Scientist: How does a nanobody grip a surface that mixes greasy side chains, exposed backbone and charged arginines? Our target is an acyl dehydratase from Actinomycetes.

Target sequence: MELPVQTYRVTRADLVRYAGASGDFNPIHWSDRTATGVGLPGVIAHGMFTMALVGRAVAGWAGSPDAVVDFGVRFTRPVVVPDTDEGTEIEVAAVVKEVTEDGLTRLDITATCRGEKVLSQARALVRTTR

Starting nanobody: QVQLQESGGGLVQAGGSLRLSCAASGNISNIYTRGWYRQAPGKERELVAGIDYDGRINYADSVKGRFTISRDNAKNTVYLQMNSLKPEDTAVYYCAVLELDADGSGAVTPYWGQGTQVTVSS

Computed backbone of the complex, before any changes:
């Protein structure tokens, strides 16, 4: 069973706000010169920012953040964010893998940017309230 | 911990050729890119040639058609074949590897070799 796809726009301004909030000022998140100097195509989103968007999608599908029992991801590709007003988009999709007798639902999650997966082993376990 | 060792640099006459090698050792969990960079005196370090995670190869415009990057995954080694060398190619050449998500946080970690000097005489 597929859940409704969630789409998130990500801009350079979003990354500036996240850097301030998280305290992660690594210049690969705000300087194209620095990012390209270490072999990236350009400025990238913080990995934890991408994880937070996926977590938001999971909480939305579950109906509440309190319903999220377990959530985990690994990172396989950076999210490149161009210096444009449009930025880029992250699509988050999930399929129901398993529903337990106690009403726990296991989700297998896919996150993509420009058609490429950016996470692996993205999974959640959620409780549906009655 | 990743360690990179370059070899193959030296002095060569203009028009000549050199082949650089970069052997990687240590635990590397997820290589995003690997490549060759160079830094001439008084200049910023620049990408020369790189291989990304999809296997796509890119070259700096100044070396296209003259330099070829290749890899031997069995030996965990990256090569740079440099042909038709010019005095402008004189620089310290660095091997680099970019590791993704070594600690589970999605962090990107660059590793750099010590560098090998390439000098092209006129």
């Amino acid at each position: 069973m597929e859940l409704p796809v969630q789409t998130y726009r990500v801009t350079r301004a979003d990354l500036v706000r996240y850097a301030g909030a998280s305290g992660d000022f690594n210049p690969i998140h705000w300087s194209d010169r620095t990012a390209t100097g270490v072999g990236l195509p350009g400025v990238i989103a913080h990995g934890m920012f991408t994880m937070a968007l996926v977590g938001r999608a999971v909480a939305g599908w579950a109906g509440s953040p309190d319903a999220v029992v377990d959530f985990g991801v690994r990172f396989t590709r950076p999210v490149v964010v161009p210096d444009t007003d449009e930025g880029t988009e992250i699509e988050v999709a999930a399929v129901v893998k398993e529903v337990t007798e106690d009403g726990l639902t296991r989700l297998d999650i896919t996150a993509t940017c420009r058609g490429e997966k950016v996470l692996s082993q993205a999974r959640a376990l959620v409780r549906t309230t009655r | 911990q990743v360690q990179l060792q370059e070899s193959g640099g030296g002095l060569v006459q203009a028009g000549g050729s050199l082949r650089l090698s970069c052997a990687a050792s240590g635990n590397i969990s997820n290589i995003y890119t690997r490549g060759w960079y160079r830094q001439a005196p008084g200049k910023e370090r620049e990408l020369v040639a790189g291989i990304d995670y999809d296997g796509r190869i890119n070259y700096a415009d100044s070396v296209k058609g003259r330099f070829t990057i290749s890899r031997d995954n069995a030996k965990n080694t990256v090569y740079l074949q440099m042909n038709s060398l010019k005095p402008e190619d004189t620089a310290v050449y660095y091997c680099a590897v970019l590791e993704l998500d070594a600690d589970g946080s999605g962090a990107v970690t660059p590793y750099w070799g010590q560098g090998t000097q390439v000098t092209v005489s006129s």

Colleague: It has to cover the greasy parts while giving buried polar groups partners. All structures and outcomes here come from computation, not experiment. Numbering runs sequentially along each chain, without an antibody scheme.

Scientist: The binder's Leu100, in CDR3, rests against target Thr76 and Arg77. Is L100M a predicted upgrade?

Colleague: No, it's a sideways move. Methionine keeps Arg77 and trades Thr76 for Phe75 and Pro78, apparently an even exchange. The start remains the incumbent, our best so far.

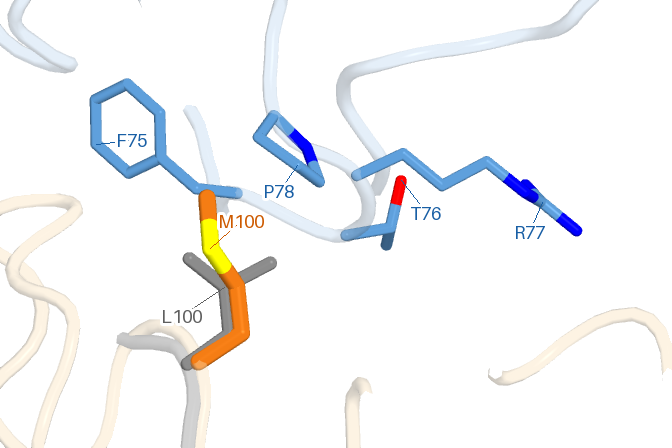
L100M by target Phe75, Thr76, Arg77 and Pro78, with the old side chain gray, the new orange and target residues blue. The close-ups each come from a single predicted structure, whose polar contacts are dashed; the description keeps to bonds found in a majority of the models.

Scientist: Leu98, also in CDR3, lies against target Val38, Gly39 and Leu40. Does L98M improve predicted binding?

Colleague: No, it declines sharply, and no reliable pose emerges. Both residues are hydrophobic, so leucine's branched shape may matter.

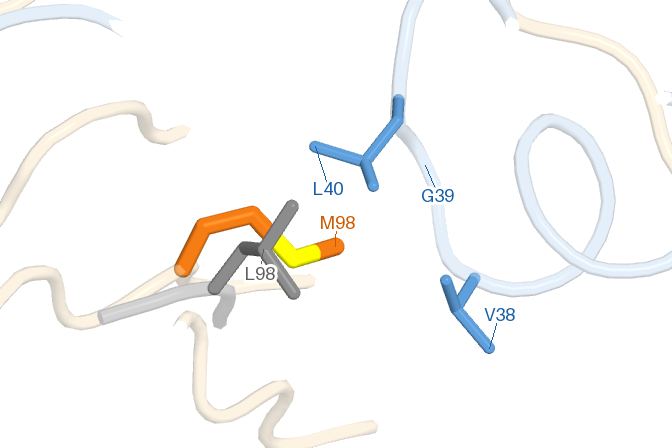
L98M by target Val38, Gly39 and Leu40.

Scientist: CDR3's Pro110 makes no lasting contact. Would dropping P110Q mean missing a better binder?

Colleague: Yes, keep it; it's predicted to bind better. Glutamine reaches target Val38, which may outweigh framework Tyr37 losing its hydrogen bond to the target's Gly39 backbone. This becomes the incumbent.

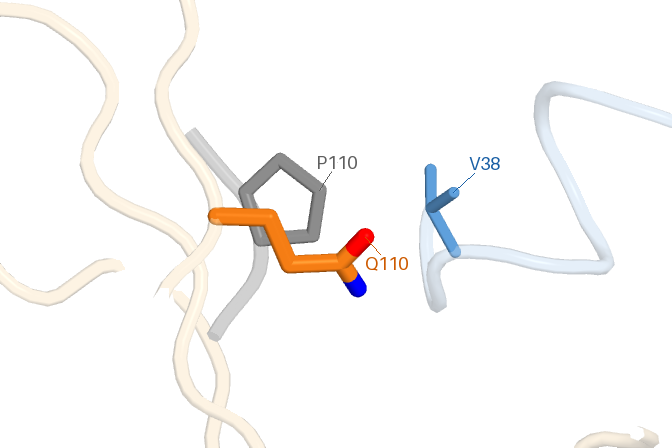
P110Q by target Val38.

Scientist: Thr33 in CDR1 grazes target Val38 and Gly39, and Ser105 in CDR3 grazes Met48 and Phe75. Is T33V with S105T an upgrade?

Colleague: Yes, a predicted upgrade, and both carry forward. Val33 settles against target Gly39, Thr105 stays peripheral, and Tyr37 moves its hydrogen bond from the target's Val38 backbone to Gly37. Replacing a hydroxyl with a methyl may suit this greasy patch, but neither mutation is isolated.

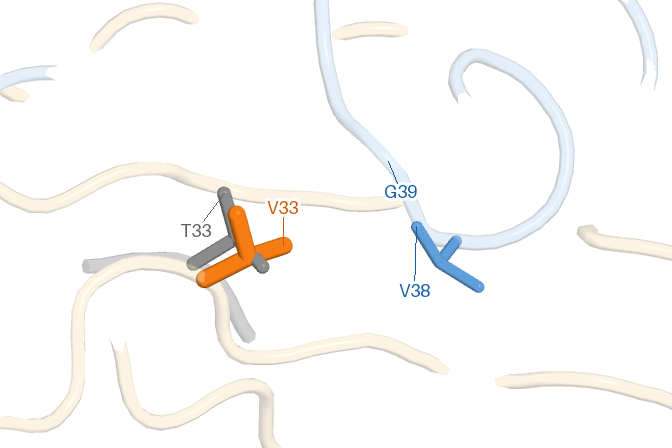
T33V by target Val38 and Gly39.

Scientist: CDR3's Val108 leans on target Ile28. Does V108G bind better than the incumbent?

Colleague: No, predicted binding falls steeply. Glycine loses that contact, and Leu98 comes off target Val38. Valine probably both covers Ile28 and steadies the loop.

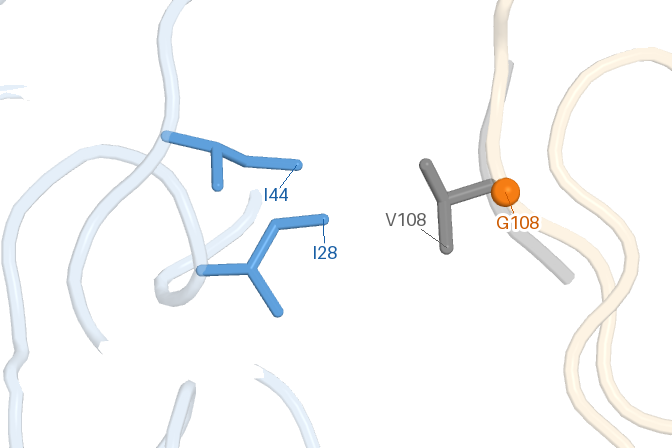
V108G by target Ile28 and Ile44.

Scientist: CDR3's Asp101 forms a salt bridge with target Arg74 and hydrogen bonds with it and the Phe75 backbone. Val108 meets target Ile28. Would skipping D101M with V108T cost us a better binder?

Colleague: No, it's predicted to be far worse. The pose shifts and Met101 holds nothing, while Thr108 keeps Ile28 and gains a hydrogen bond to target Asn26. I suspect the missing aspartate, though the mutations came together.

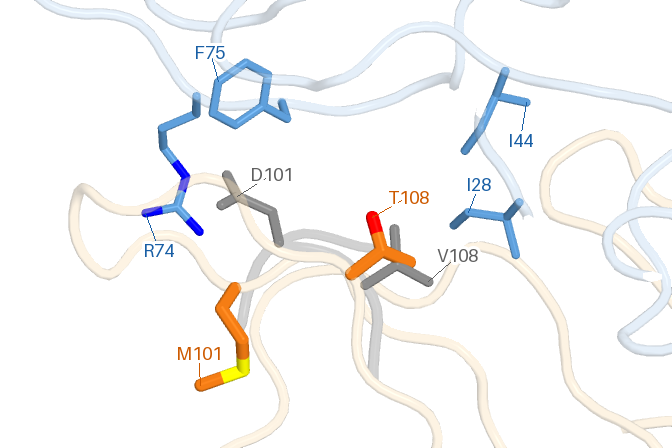
V108T and D101M by target Ile28, Ile44, Arg74 and Phe75.

Scientist: CDR1's Tyr32 touches target Leu40, Arg77 and Pro78, CDR2's Arg56 has no stable partner, and Leu98 touches Val38 and Leu40. Is Y32D, R56T and L98D together an upgrade?

Colleague: No, a large predicted downgrade, with no trustworthy pose. Burying carboxylates against hydrophobic residues is probably costly, but I can't apportion blame.

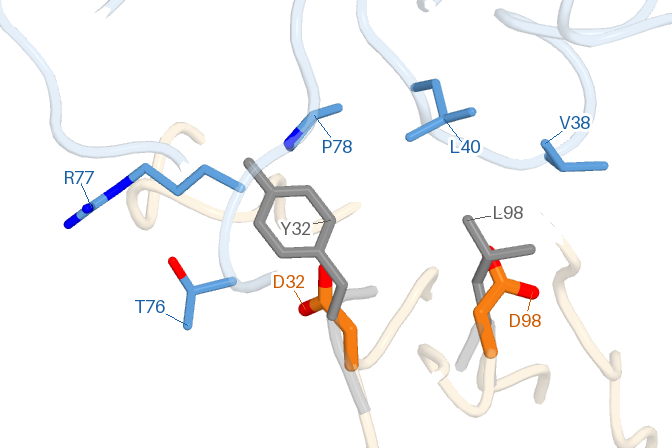
Y32D and L98D, laid onto the earlier pose, by target Val38, Leu40, Arg77 and Pro78.

Scientist: CDR3's Gly104 skims target Val73, Arg74 and Phe75. Does G104L improve things?

Colleague: No, predicted binding declines. Leucine only brushes target Met48 and Phe75. The binder's Asp103 takes over the Arg74 salt bridge from Asp101, and Leu100 leaves target Arg77. A side chain here seems to rearrange the loop.

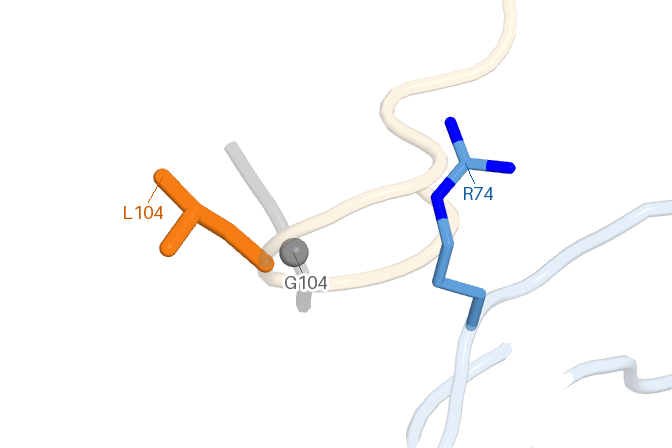
G104L by target Arg74.

Scientist: Besides Gly104's light contacts, Thr105 skims target Gly47, Met48 and Phe75. Would omitting G104N with T105M lose a better binder?

Colleague: No, leave it out; predicted binding drops heavily. Met105 presses on target Phe75, but Asn104 finds no partner and Asp101 loses its salt bridge and hydrogen bonds. The added packing apparently can't repay that.

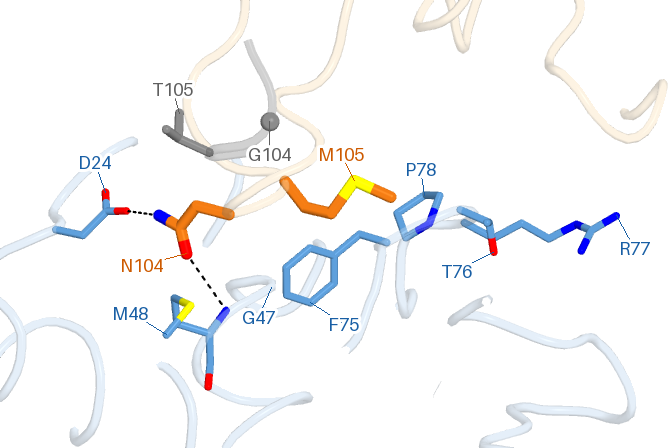
T105M and G104N near target Gly47, Met48 and Phe75, with the old binder laid onto the new pose.

Scientist: In the incumbent, the binder's Ile28 in CDR1 and Tyr53 in CDR2 lack steady contacts, while Leu100 meets target Thr76 and Arg77. Is I28T, Y53R and L100Y an upgrade?

Colleague: Yes, the predictions make it the new incumbent. Tyr100 spans target Phe75 through Pro78, and Arg53 hydrogen bonds to Thr76, including its backbone, despite the like charge of nearby Arg77. Thr28 makes no firm contact. The broad ring and new bonds could both help; their shares are unknown.

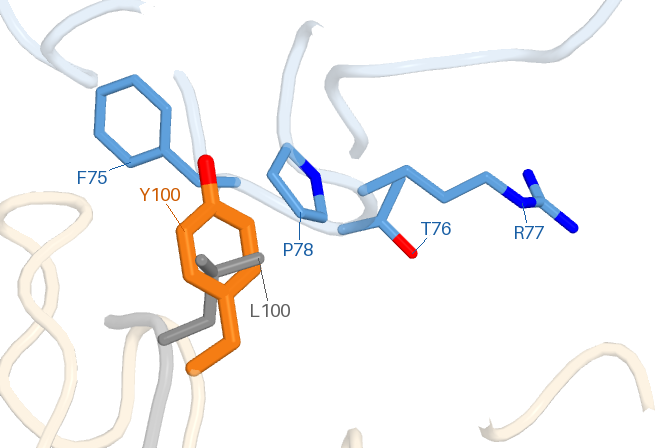
L100Y by target Phe75, Thr76, Arg77 and Pro78.

Scientist: Back to Val108, on target Ile28. Does V108L improve binding?

Colleague: No, predicted binding is on a par. Leucine covers the same residue, so the extra carbon seems to add little. Valine stays.

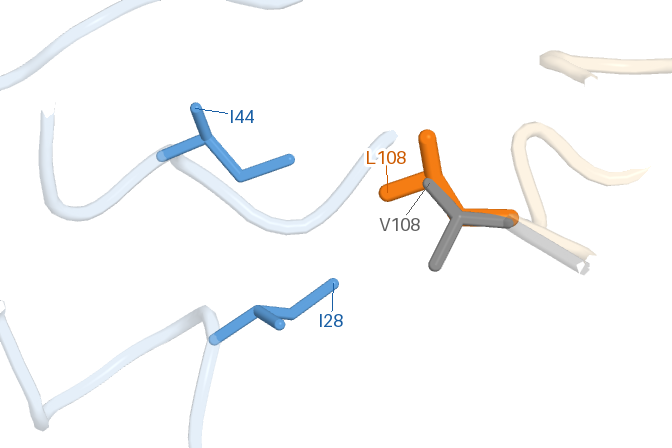
V108L by target Ile28 and Ile44.

Scientist: CDR1's Asn30 brushes target Arg74, Tyr32 sits on Leu40, Arg77 and Pro78, and Leu98 on Val38 and Leu40. Would dropping the N30Y, Y32W, L98K mutant forfeit a better binder?

Colleague: No, it's predicted to be much worse, and its pose is uncertain. Lysine brings charge to a greasy patch and the larger rings may crowd it, but any of them could be responsible.

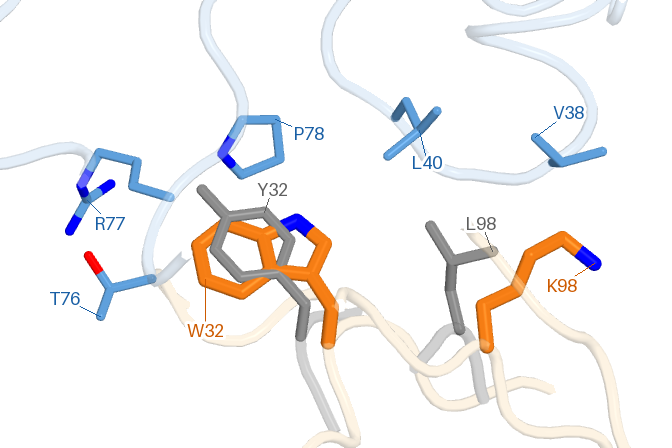
Y32W and L98K by target Val38, Leu40, Arg77 and Pro78.

Scientist: Gly104 lightly touches target Arg74 and Phe75, and Gly106 does the same with Gly47 and Phe75. Is G104S with G106A an upgrade?

Colleague: No, a steep predicted downgrade. Ser104 grazes target Phe75 and Ala106 packs against it, so contacts don't explain this. Perhaps the loop needs backbone angles that favor glycine.

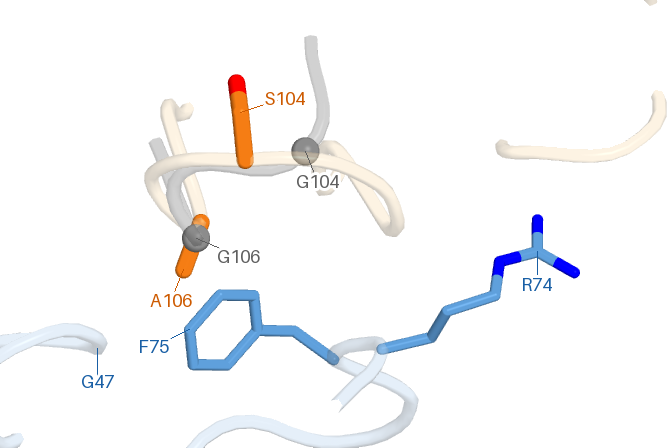
G104S and G106A by target Gly47, Arg74 and Phe75.

Scientist: Arg53 hydrogen bonds to target Thr76, and those glycines skim Phe75. Does combining R53K, G104A and G106P improve binding?

Colleague: No, predicted binding declines greatly. Lys53 loses those bonds, Ala104 and Pro106 make little or no contact, and Tyr100 slips off target Phe75 and Thr76. Losing arginine's multiple hydrogen-bond donors and stiffening the loop may both hurt.

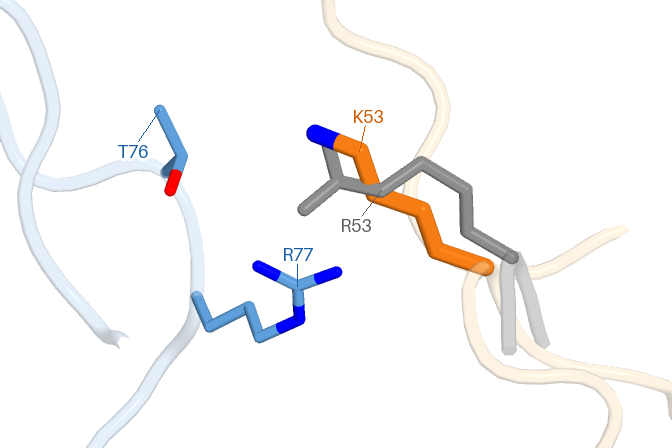
R53K by target Thr76 and Arg77.

Scientist: Val33 rests on target Gly39. Would passing over V33I mean missing a better binder?

Colleague: No, it's expected to bind about the same. Isoleucine reaches target Leu40, but Tyr32 and Leu98 lose it, so the contact seems merely to change hands. We keep valine.

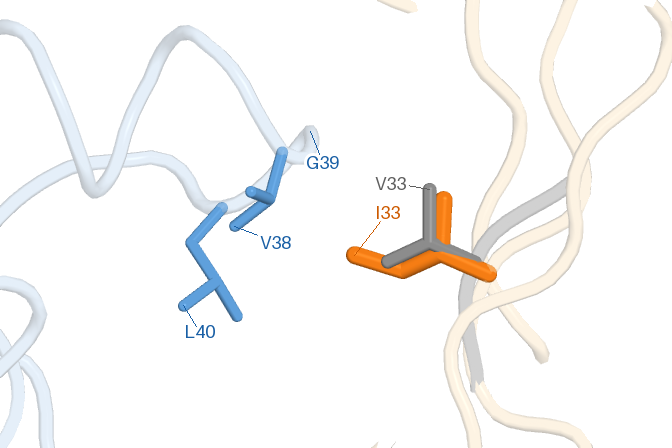
V33I by target Val38, Gly39 and Leu40.

Scientist: Tyr32 covers target Leu40, Arg77 and Pro78, Val33 meets Gly39, and Gly106 skims Gly47 and Phe75. Is Y32H, V33F and G106A an upgrade?

Colleague: No, a major predicted downgrade. His32 only grazes target Thr76, and Arg53 loses a hydrogen bond there. Phe33 keeps Gly39 and Ala106 meets Phe75. Lost tyrosine packing is a plausible cause, although G106A also appeared in another poor mutant.

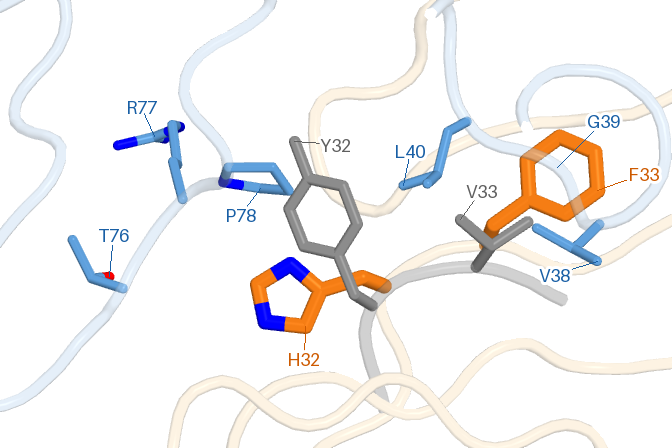
Y32H and V33F by target Val38, Gly39, Leu40, Thr76, Arg77 and Pro78.

Scientist: Which design is best overall?

Colleague: The one carrying I28T, T33V, Y53R, L100Y, S105T and P110Q. It's predicted to bind far better than the start, with a confidently modelled interface.

Final sequence: QVQLQESGGGLVQAGGSLRLSCAASGNTSNIYVRGWYRQAPGKERELVAGIDRDGRINYADSVKGRFTISRDNAKNTVYLQMNSLKPEDTAVYYCAVLEYDADGTGAVTQYWGQGTQVTVSS

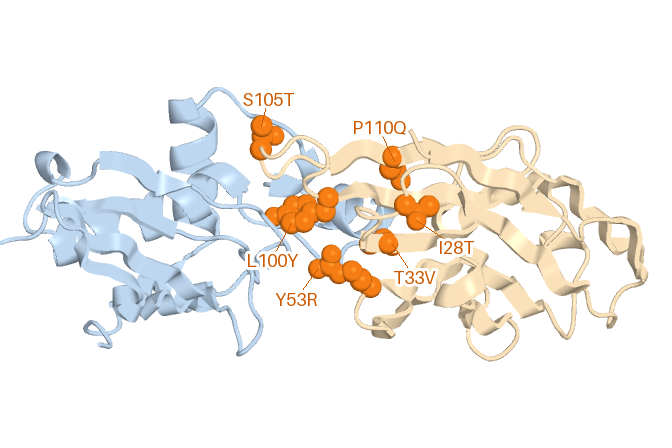
The final complex, target pale blue and binder pale orange, with side chains that differ from the start as orange spheres.

Scientist: So what does this target want?

Colleague: The predictions favor nonpolar cover for target Val38 through Leu40, supplied by Leu98, Tyr32 and valine or isoleucine at 33. Gln110 adds packing on Val38, and Tyr37 hydrogen bonds to the nearby backbone. Target Ile28 suits valine or leucine at 108.

Along the target's Arg74 to Pro78 loop, they favor Asp101 pairing with Arg74, a broad ring like Tyr100, and Arg53 bonding to Thr76. The binder's Asp54 and Arg56 form salt bridges with target Arg77 and Glu116, respectively.

They argue against replacing Leu98, stripping the side chain from 108, or enlarging Gly104. Tyr32, Asp101 and Gly106 also look best left alone, though those changed only alongside other mutations.